User: The target is a bacterial DUF7660 domain-containing protein, possibly just one domain of it, and the binder is a 93-residue minibinder.

Target sequence: MELYKEILKVDSQKDFVKFIKLLLLDFKKNQDEWENRTVDSYLEGILAWIDDMDGYFENNNIKKPENISWNFFANALYAARIYE

Starting binder sequence: SKEIARAYLKEFEVRAKELAKLMKAAETPDLQVKLANLEKAIDISKIAIDILDEALSAAPDDPEAIHHYKRVAGTKYNLKMAMVFTKREIKKQ

Predicted starting complex, target first:
């Protein structure tokens, strides 16, 4: 399962619940791909991502969302695995 | 102060050129060479961000420093994602 592709499918609360289940499995199975493996490091990753995310949208020619969506939330949790 | 921010931006330029060279070197089908250059590029991007943080501390509204910060932060994320995917490709071999 390509978790980054599953983010594209996240549009609803139900989709988000499914995504979180997959994210948990990814944490358990692919620890070596996660840089932020503790609660505090993961929260720091979320902080860093939200603080820096304008650059991500700009570099990828993506319009920054005006409102927080389930997709936005999923992207933040996914980036937080590795962002610092 | 504006002069202090300009000094940091000149220091940033050196790191930005180094970052660009490493990113170019990472454009290779040789996965081990790609990974090594991606790791170095990520390290340089962190240094570049620290320099830009100092520039912004000295001049918080400087449009050049703001612009470069956003670009390098987005680049750092893209490099980290590329590193993850490169490591996966190496494991498949």
């Amino acid at each position: 399962m390509e978790l980054y592709k599953e983010i594209l499918k996240v549009d609803s609360q139900k989709d988000f619940v499914k995504f979180i289940k997959l994210l948990l499995l990814d944490f358990k199975k692919n620890q070596d791909e996660w840089e932020n493996r503790t609660v505090d490091s993961y929260l720091e990753g979320i902080l860093a991502w939200i603080d820096d995310m304008d650059g991500y949208f700009e570099n990828n020619n993506i319009k920054k969302p005006e409102n927080i969506s389930w997709n936005f939330f999923a992207n933040a949790l996914y980036a937080a695995r590795i962002y610092e | 102060s504006k002069e202090i921010a300009r000094a940091y931006l000149k220091e940033f330029e050196v790191r930005a050129k180094e970052l660009a060279k490493l990113m170019k070197a990472a454009e290779t089908p040789d996965l081990q060479v790609k990974l090594a250059n991606l790791e170095k590029a990520i390290d340089i991007s962190k240094i570049a961000i620290d320099i830009l943080d100092e520039a912004l501390s000295a001049a918080p509204d400087d449009p050049e420093a703001i612009h470069h910060y956003k670009r390098v932060a987005g680049t750092k994320y893209n490099l980290k994602m590329a590193m993850v995917f490169t490591k996966r490709e190496i494991k498949k071999q």

What is the site like?

Advisor: It is mostly helical, with a hydrophobic patch formed by target W49, Y56, Y78, A79, I82 and Y83, along with acidic residues such as E33, E35, D52 and E84. The binder lays its third helix across it. Every structure here, and every gain or loss in binding, is computed rather than measured.

User: Is replacing V with I at binder position 84 neutral for binding?

Advisor: No, it is predicted to be highly beneficial. Both side chains rest against target E33 and I82 from the third helix, and isoleucine's extra carbon plausibly fills that space better. Elsewhere, binder K70 and R71 gain salt bridges to target D54 and E58, while binder K46 loses one to target E84. This design becomes the parent sequence, the baseline for further replacements.

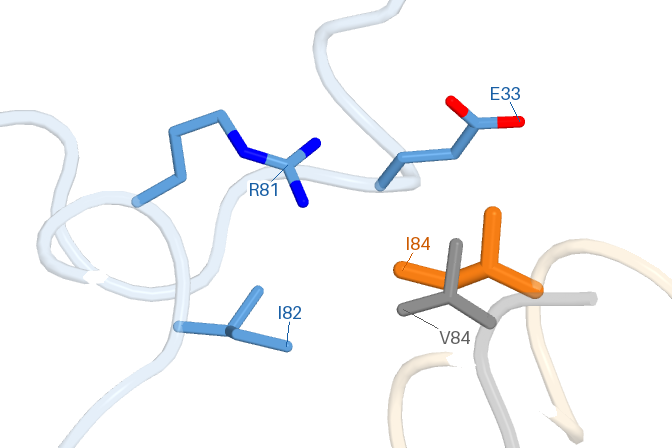
V to I at position 84, with the old side chain gray, the new one orange, and target E33, R81 and I82 blue. Throughout, dashed lines are the polar contacts of just the one model drawn; the text goes by what most predictions agree on, which may be fewer bonds.

User: Would G to Q at position 74 disrupt binding?

Advisor: Yes, in this parent sequence predicted binding falls sharply. The glycine, in the third helix, only grazes target Y56, N59 and Y83. The design has no reliable bound arrangement, so its contacts cannot explain the loss.

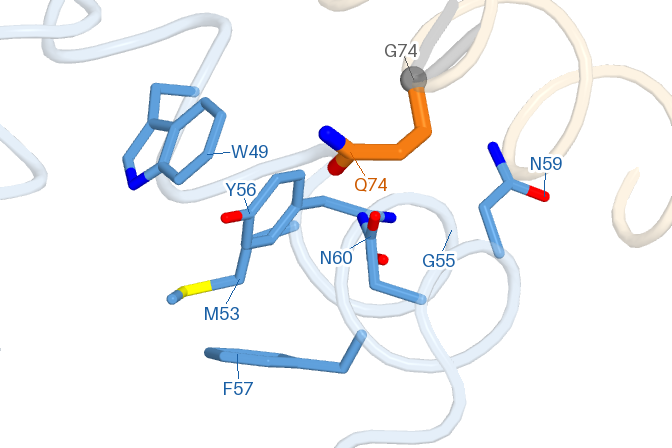
G to Q at position 74, overlaid on the parent pose near target W49, Y56 and N59.

User: Imagine changing only Y to S at position 77. How would affinity compare?

Advisor: It is predicted to be much lower. Binder Y77 nestles among target W49, Y56, A79, I82 and Y83, and with serine the binder cannot be placed with confidence. A small polar side chain probably leaves this hydrophobic patch uncovered.

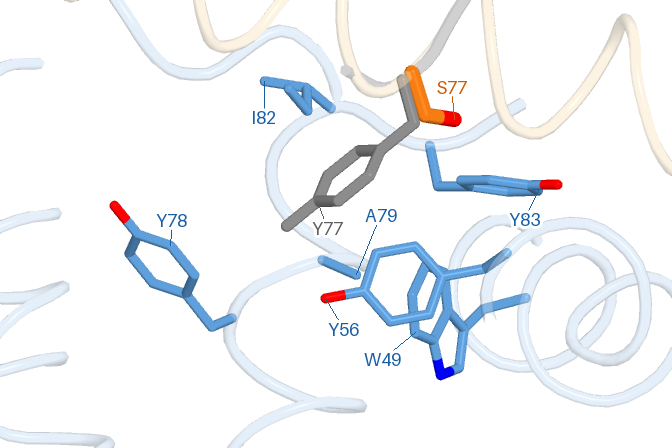
Y to S at position 77, overlaid on the parent pose among target W49, Y56, A79, I82 and Y83.

User: Assume H to K at position 67 and G to Q at position 74 come together. Does predicted binding drop?

Advisor: Yes, steeply. In the parent sequence, binder H67 touches and hydrogen bonds to target E58, but this design has no dependable pose. The glutamine alone already does badly in this background, so the lysine's own effect is unclear.

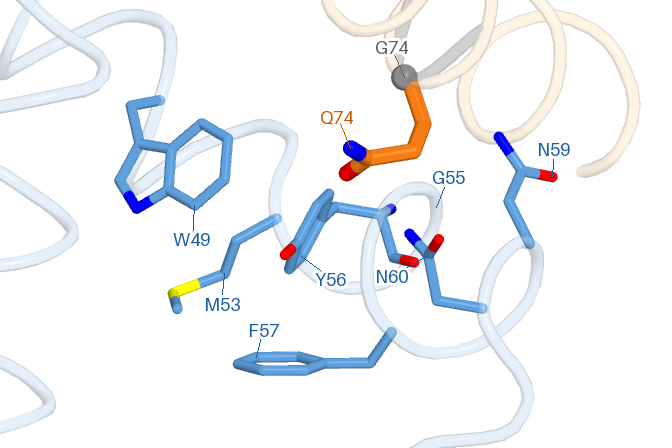
G to Q at position 74 from the paired design, overlaid on the parent pose near target G55, Y56 and N59.

User: Is F to P at position 85 a neutral change?

Advisor: No, it is computed to be very detrimental. Binder F85 leans on target Y4, whereas proline makes no lasting contact. Proline also lacks the backbone hydrogen that a helix uses for bonding, so it may distort the third helix. The salt bridges from binder K70 and R71 disappear too.

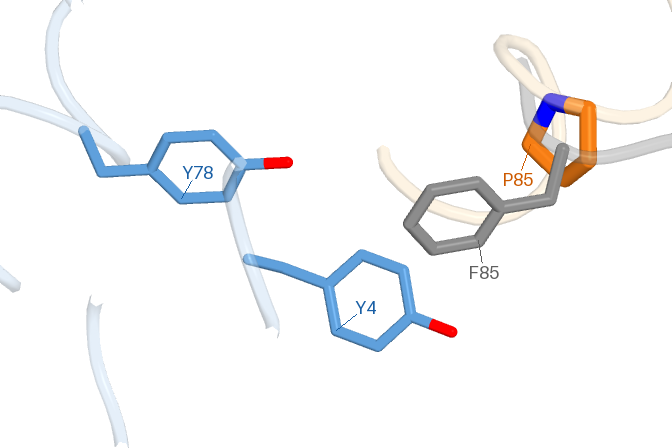
F to P at position 85, with target Y4 and Y78.

User: Would G to K at position 74 disrupt binding?

Advisor: Yes, modelled binding is severely disrupted. Glycine's light contact with target Y56, N59 and Y83 gives way to an uncertain placement. A long, charged side chain may be hard to accommodate beside those aromatic rings.

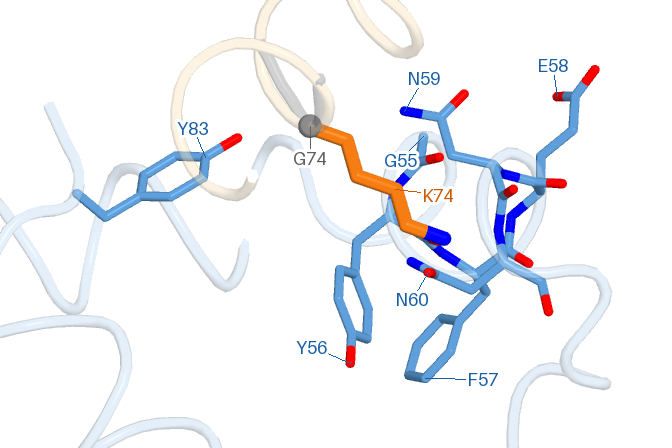
G to K at position 74, overlaid on the parent pose near target Y56, N59 and Y83.

User: Picture the parent sequence with K to L at position 80. How does affinity compare?

Advisor: Expected affinity is far lower. Binder K80 forms salt bridges with target E35 and E84 and hydrogen bonds to the backbone of target I82. Leucine can do neither, which probably explains why no convincing complex emerges.

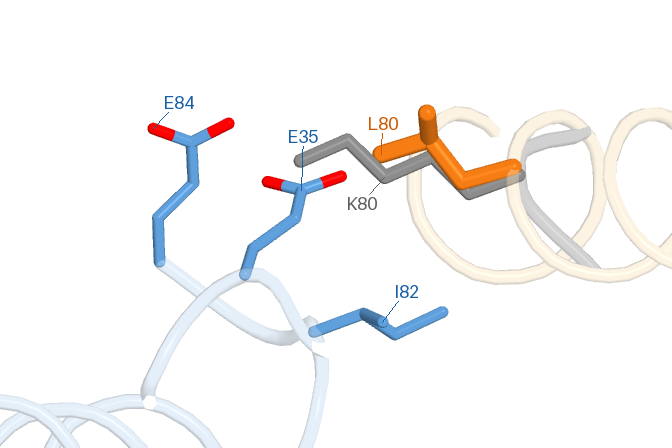
K to L at position 80, overlaid on the parent pose beside target E35, I82 and E84.

User: With A to F at position 73, is binding predicted to drop?

Advisor: Yes, by a lot. Binder A73 just brushes target D52 and Y83, and the phenylalanine design has no trustworthy pose. The ring may be too bulky where the helix passes close to the target.

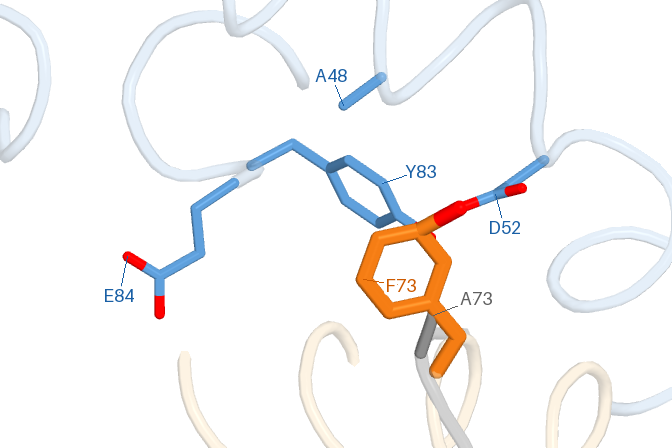
A to F at position 73, with target A48, D52, Y83 and E84.

User: Are P to K at position 63 and I to L at position 84 neutral together?

Advisor: No, the pair is predicted to be strongly detrimental. Binder position 63 makes no persistent contact with either residue. Binder L84 still meets target E33 but loses target I82, suggesting that branching matters as well as size. Neither replacement is tested alone, so the blame cannot be assigned.

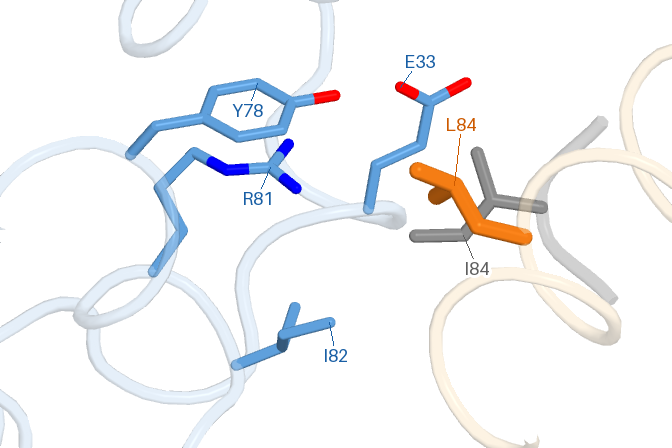
I to L at position 84, with target E33, Y78, R81 and I82.

User: Would R to Q at position 71 disrupt binding?

Advisor: Yes, predicted binding weakens. Binder R71 lies against target E58 and N59, with a salt bridge to the first and hydrogen bonding to the second. Glutamine keeps only the backbone hydrogen bond to N59, so the lost charge and reach are likely causes.

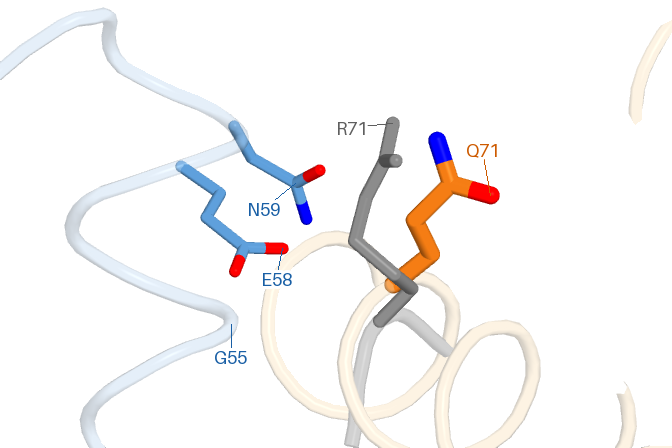
R to Q at position 71, with target G55, E58 and N59.

User: Imagine a design differing only by I to A at position 84. How would its affinity compare?

Advisor: It is computed to be lower. Alanine scarcely reaches target E33 and I82, against which isoleucine sits snugly. This supports the idea that the position needs enough hydrophobic bulk to span the gap.

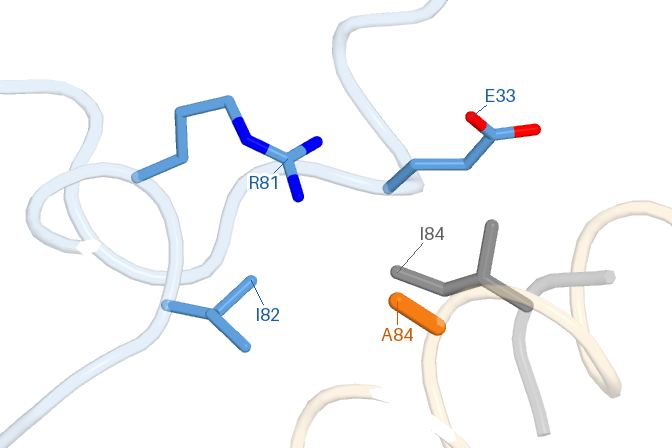
I to A at position 84, with target E33, R81 and I82.

User: Assume I to K at position 84 instead. Does predicted binding fall?

Advisor: Yes, greatly. The lysine forms salt bridges with target E35 and E84 and hydrogen bonds to the backbone of target I82, but the binder sits differently and isoleucine's contact with target E33 is gone. Those partners belong to binder K80 in the parent sequence, so attractive new contacts may come at the price of a poorer overall fit.

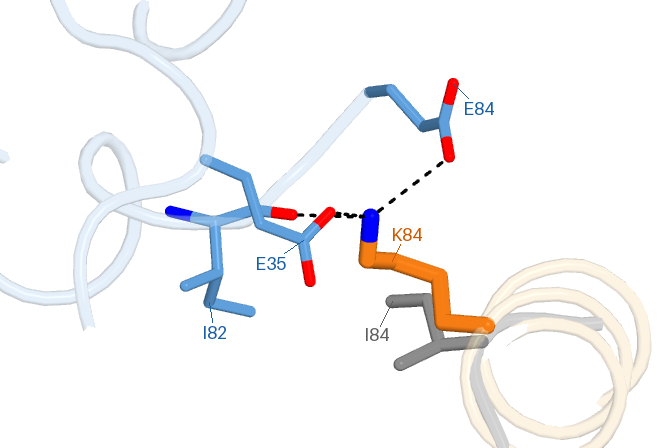
I to K at position 84, with the parent binder overlaid on the new pose near target E35, I82 and E84.

User: Is combining A to E at position 7 with Y to R at position 69 neutral?

Advisor: No, it is predicted to be beneficial. Binder Y69 only skims target D52, whereas arginine forms a salt bridge with it, and binder A73 settles against the same aspartate. Position 7, in the binder's first helix, has no stable target contact before or after. The new charge pair is a plausible cause, though neither replacement is isolated. Both enter the parent sequence.

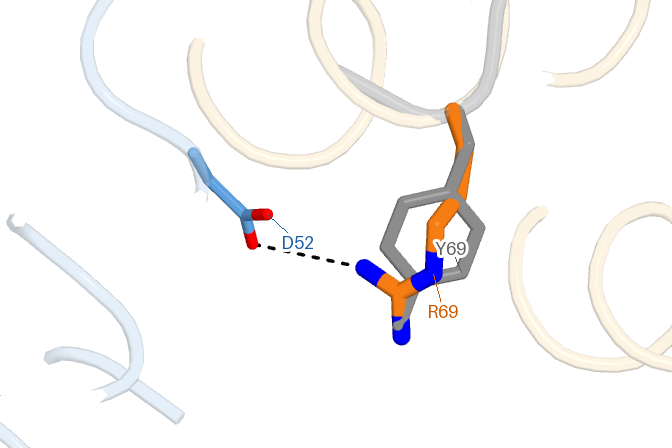
Y to R at position 69, with target D52.

User: Would R to Y at position 71 disrupt binding?

Advisor: Yes, modelled binding suffers badly. Tyrosine retains the backbone hydrogen bond to target N59 but gives up the salt bridge to target E58, and binder H67 loses E58 too. Binder D53 also comes near target D51, where like charges may repel. As with glutamine, removing the positive charge appears costly.

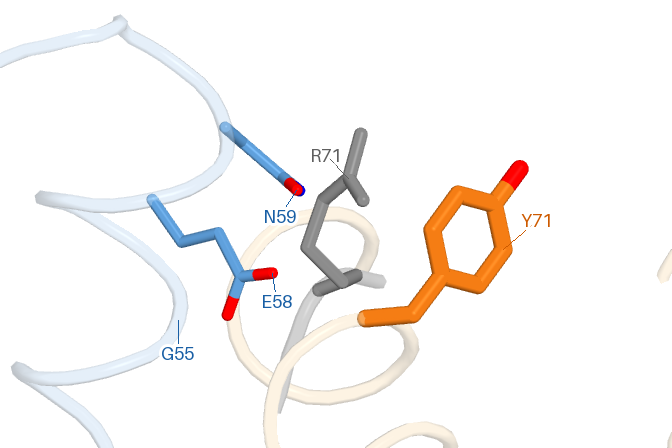
R to Y at position 71, with target G55, E58 and N59.

User: Imagine the current parent sequence with only G to Q at position 74. How does affinity compare?

Advisor: It is predicted to be higher, and this design becomes the parent sequence. Where glycine makes only glancing contact, glutamine fits against target W49, D52, G55, Y56 and Y83. It hydrogen bonds to W49 and to the backbones of W49 and D52, while its own backbone bonds to Y83. An amide can both donate and accept hydrogen bonds, which seems to suit this partly polar pocket. Binder R69 loses its salt bridge to target D52, and binder Y77 its contact with target W49.

The same replacement does badly before binder E7 and R69 are present, so its effect depends on that background, although the contacts do not show why.

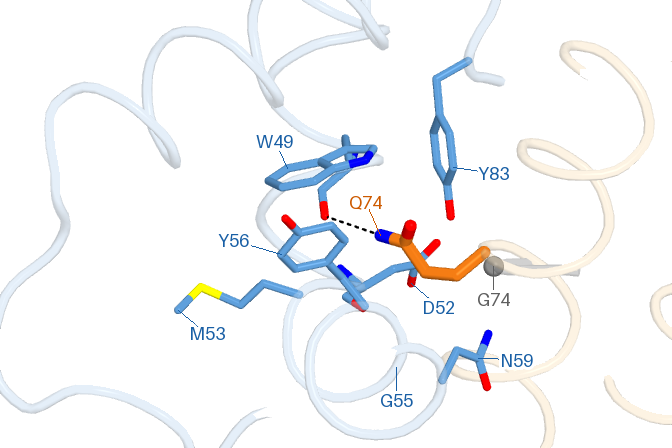
G to Q at position 74, with target W49, D52, G55, Y56 and Y83.

User: Assume R to F at position 88 is introduced. Is binding predicted to drop?

Advisor: Yes, it is. Binder R88, late in the third helix, forms a salt bridge with target E33, while phenylalanine finds no steady partner. Binder M81 also loses target R81 and I82, and binder I84 loses target E33, suggesting that the charge pair holds this end of the helix down.

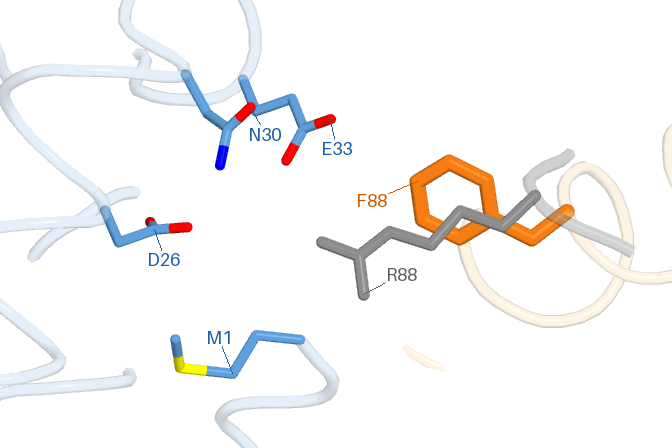
R to F at position 88, with target M1, D26, N30 and E33.

User: Are Q to N at position 74 and F to R at position 85 neutral together?

Advisor: No, they are predicted to be detrimental. The shorter asparagine touches target G55, Y56 and N59 and hydrogen bonds to N59, but loses glutamine's links to target W49, D52 and Y83. Binder R85 rests on target Y4, as phenylalanine does. Lost reach at position 74 is a reasonable explanation, but either replacement could contribute.

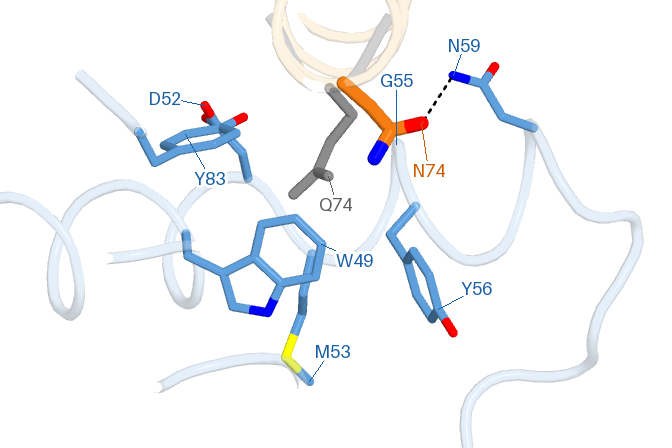
Q to N at position 74, with target W49, D52, Y56, N59 and Y83.

User: Which design comes out best overall?

Advisor: It is the one carrying A to E at position 7, Y to R at position 69, G to Q at position 74 and V to I at position 84. Its predicted binding is far better than the starting design's, and its interface is modelled with confidence.

Final binder sequence: SKEIAREYLKEFEVRAKELAKLMKAAETPDLQVKLANLEKAIDISKIAIDILDEALSAAPDDPEAIHHRKRVAQTKYNLKMAMIFTKREIKKQ

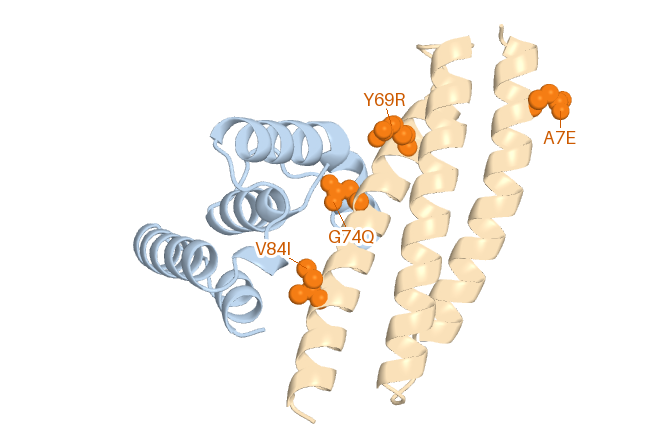
The whole final complex, with the target pale blue, the binder pale orange and side chains that differ from the start as orange spheres.

User: What does this target want from a binder?

Advisor: The predictions favor an intact helix with a hydrophobic contact face: binder Y77 on target A79, I82 and Y83, binder M81 on target Y78, R81 and I82, binder I84 on target E33 and I82, and binder F85 on target Y4. Around it they favor positive side chains facing acids, with binder R71 at target E58, K80 at target E35 and E84, and R88 at target E33. Glutamine at binder position 74 adds hydrogen bonds, but is favored only with E7 and R69 present.

They argue against removing the charges at binder positions 71, 80 and 88, shrinking 77 to serine, or placing a bulky ring at 73, lysine at 74, proline at 85, or a tiny or charged side chain at 84.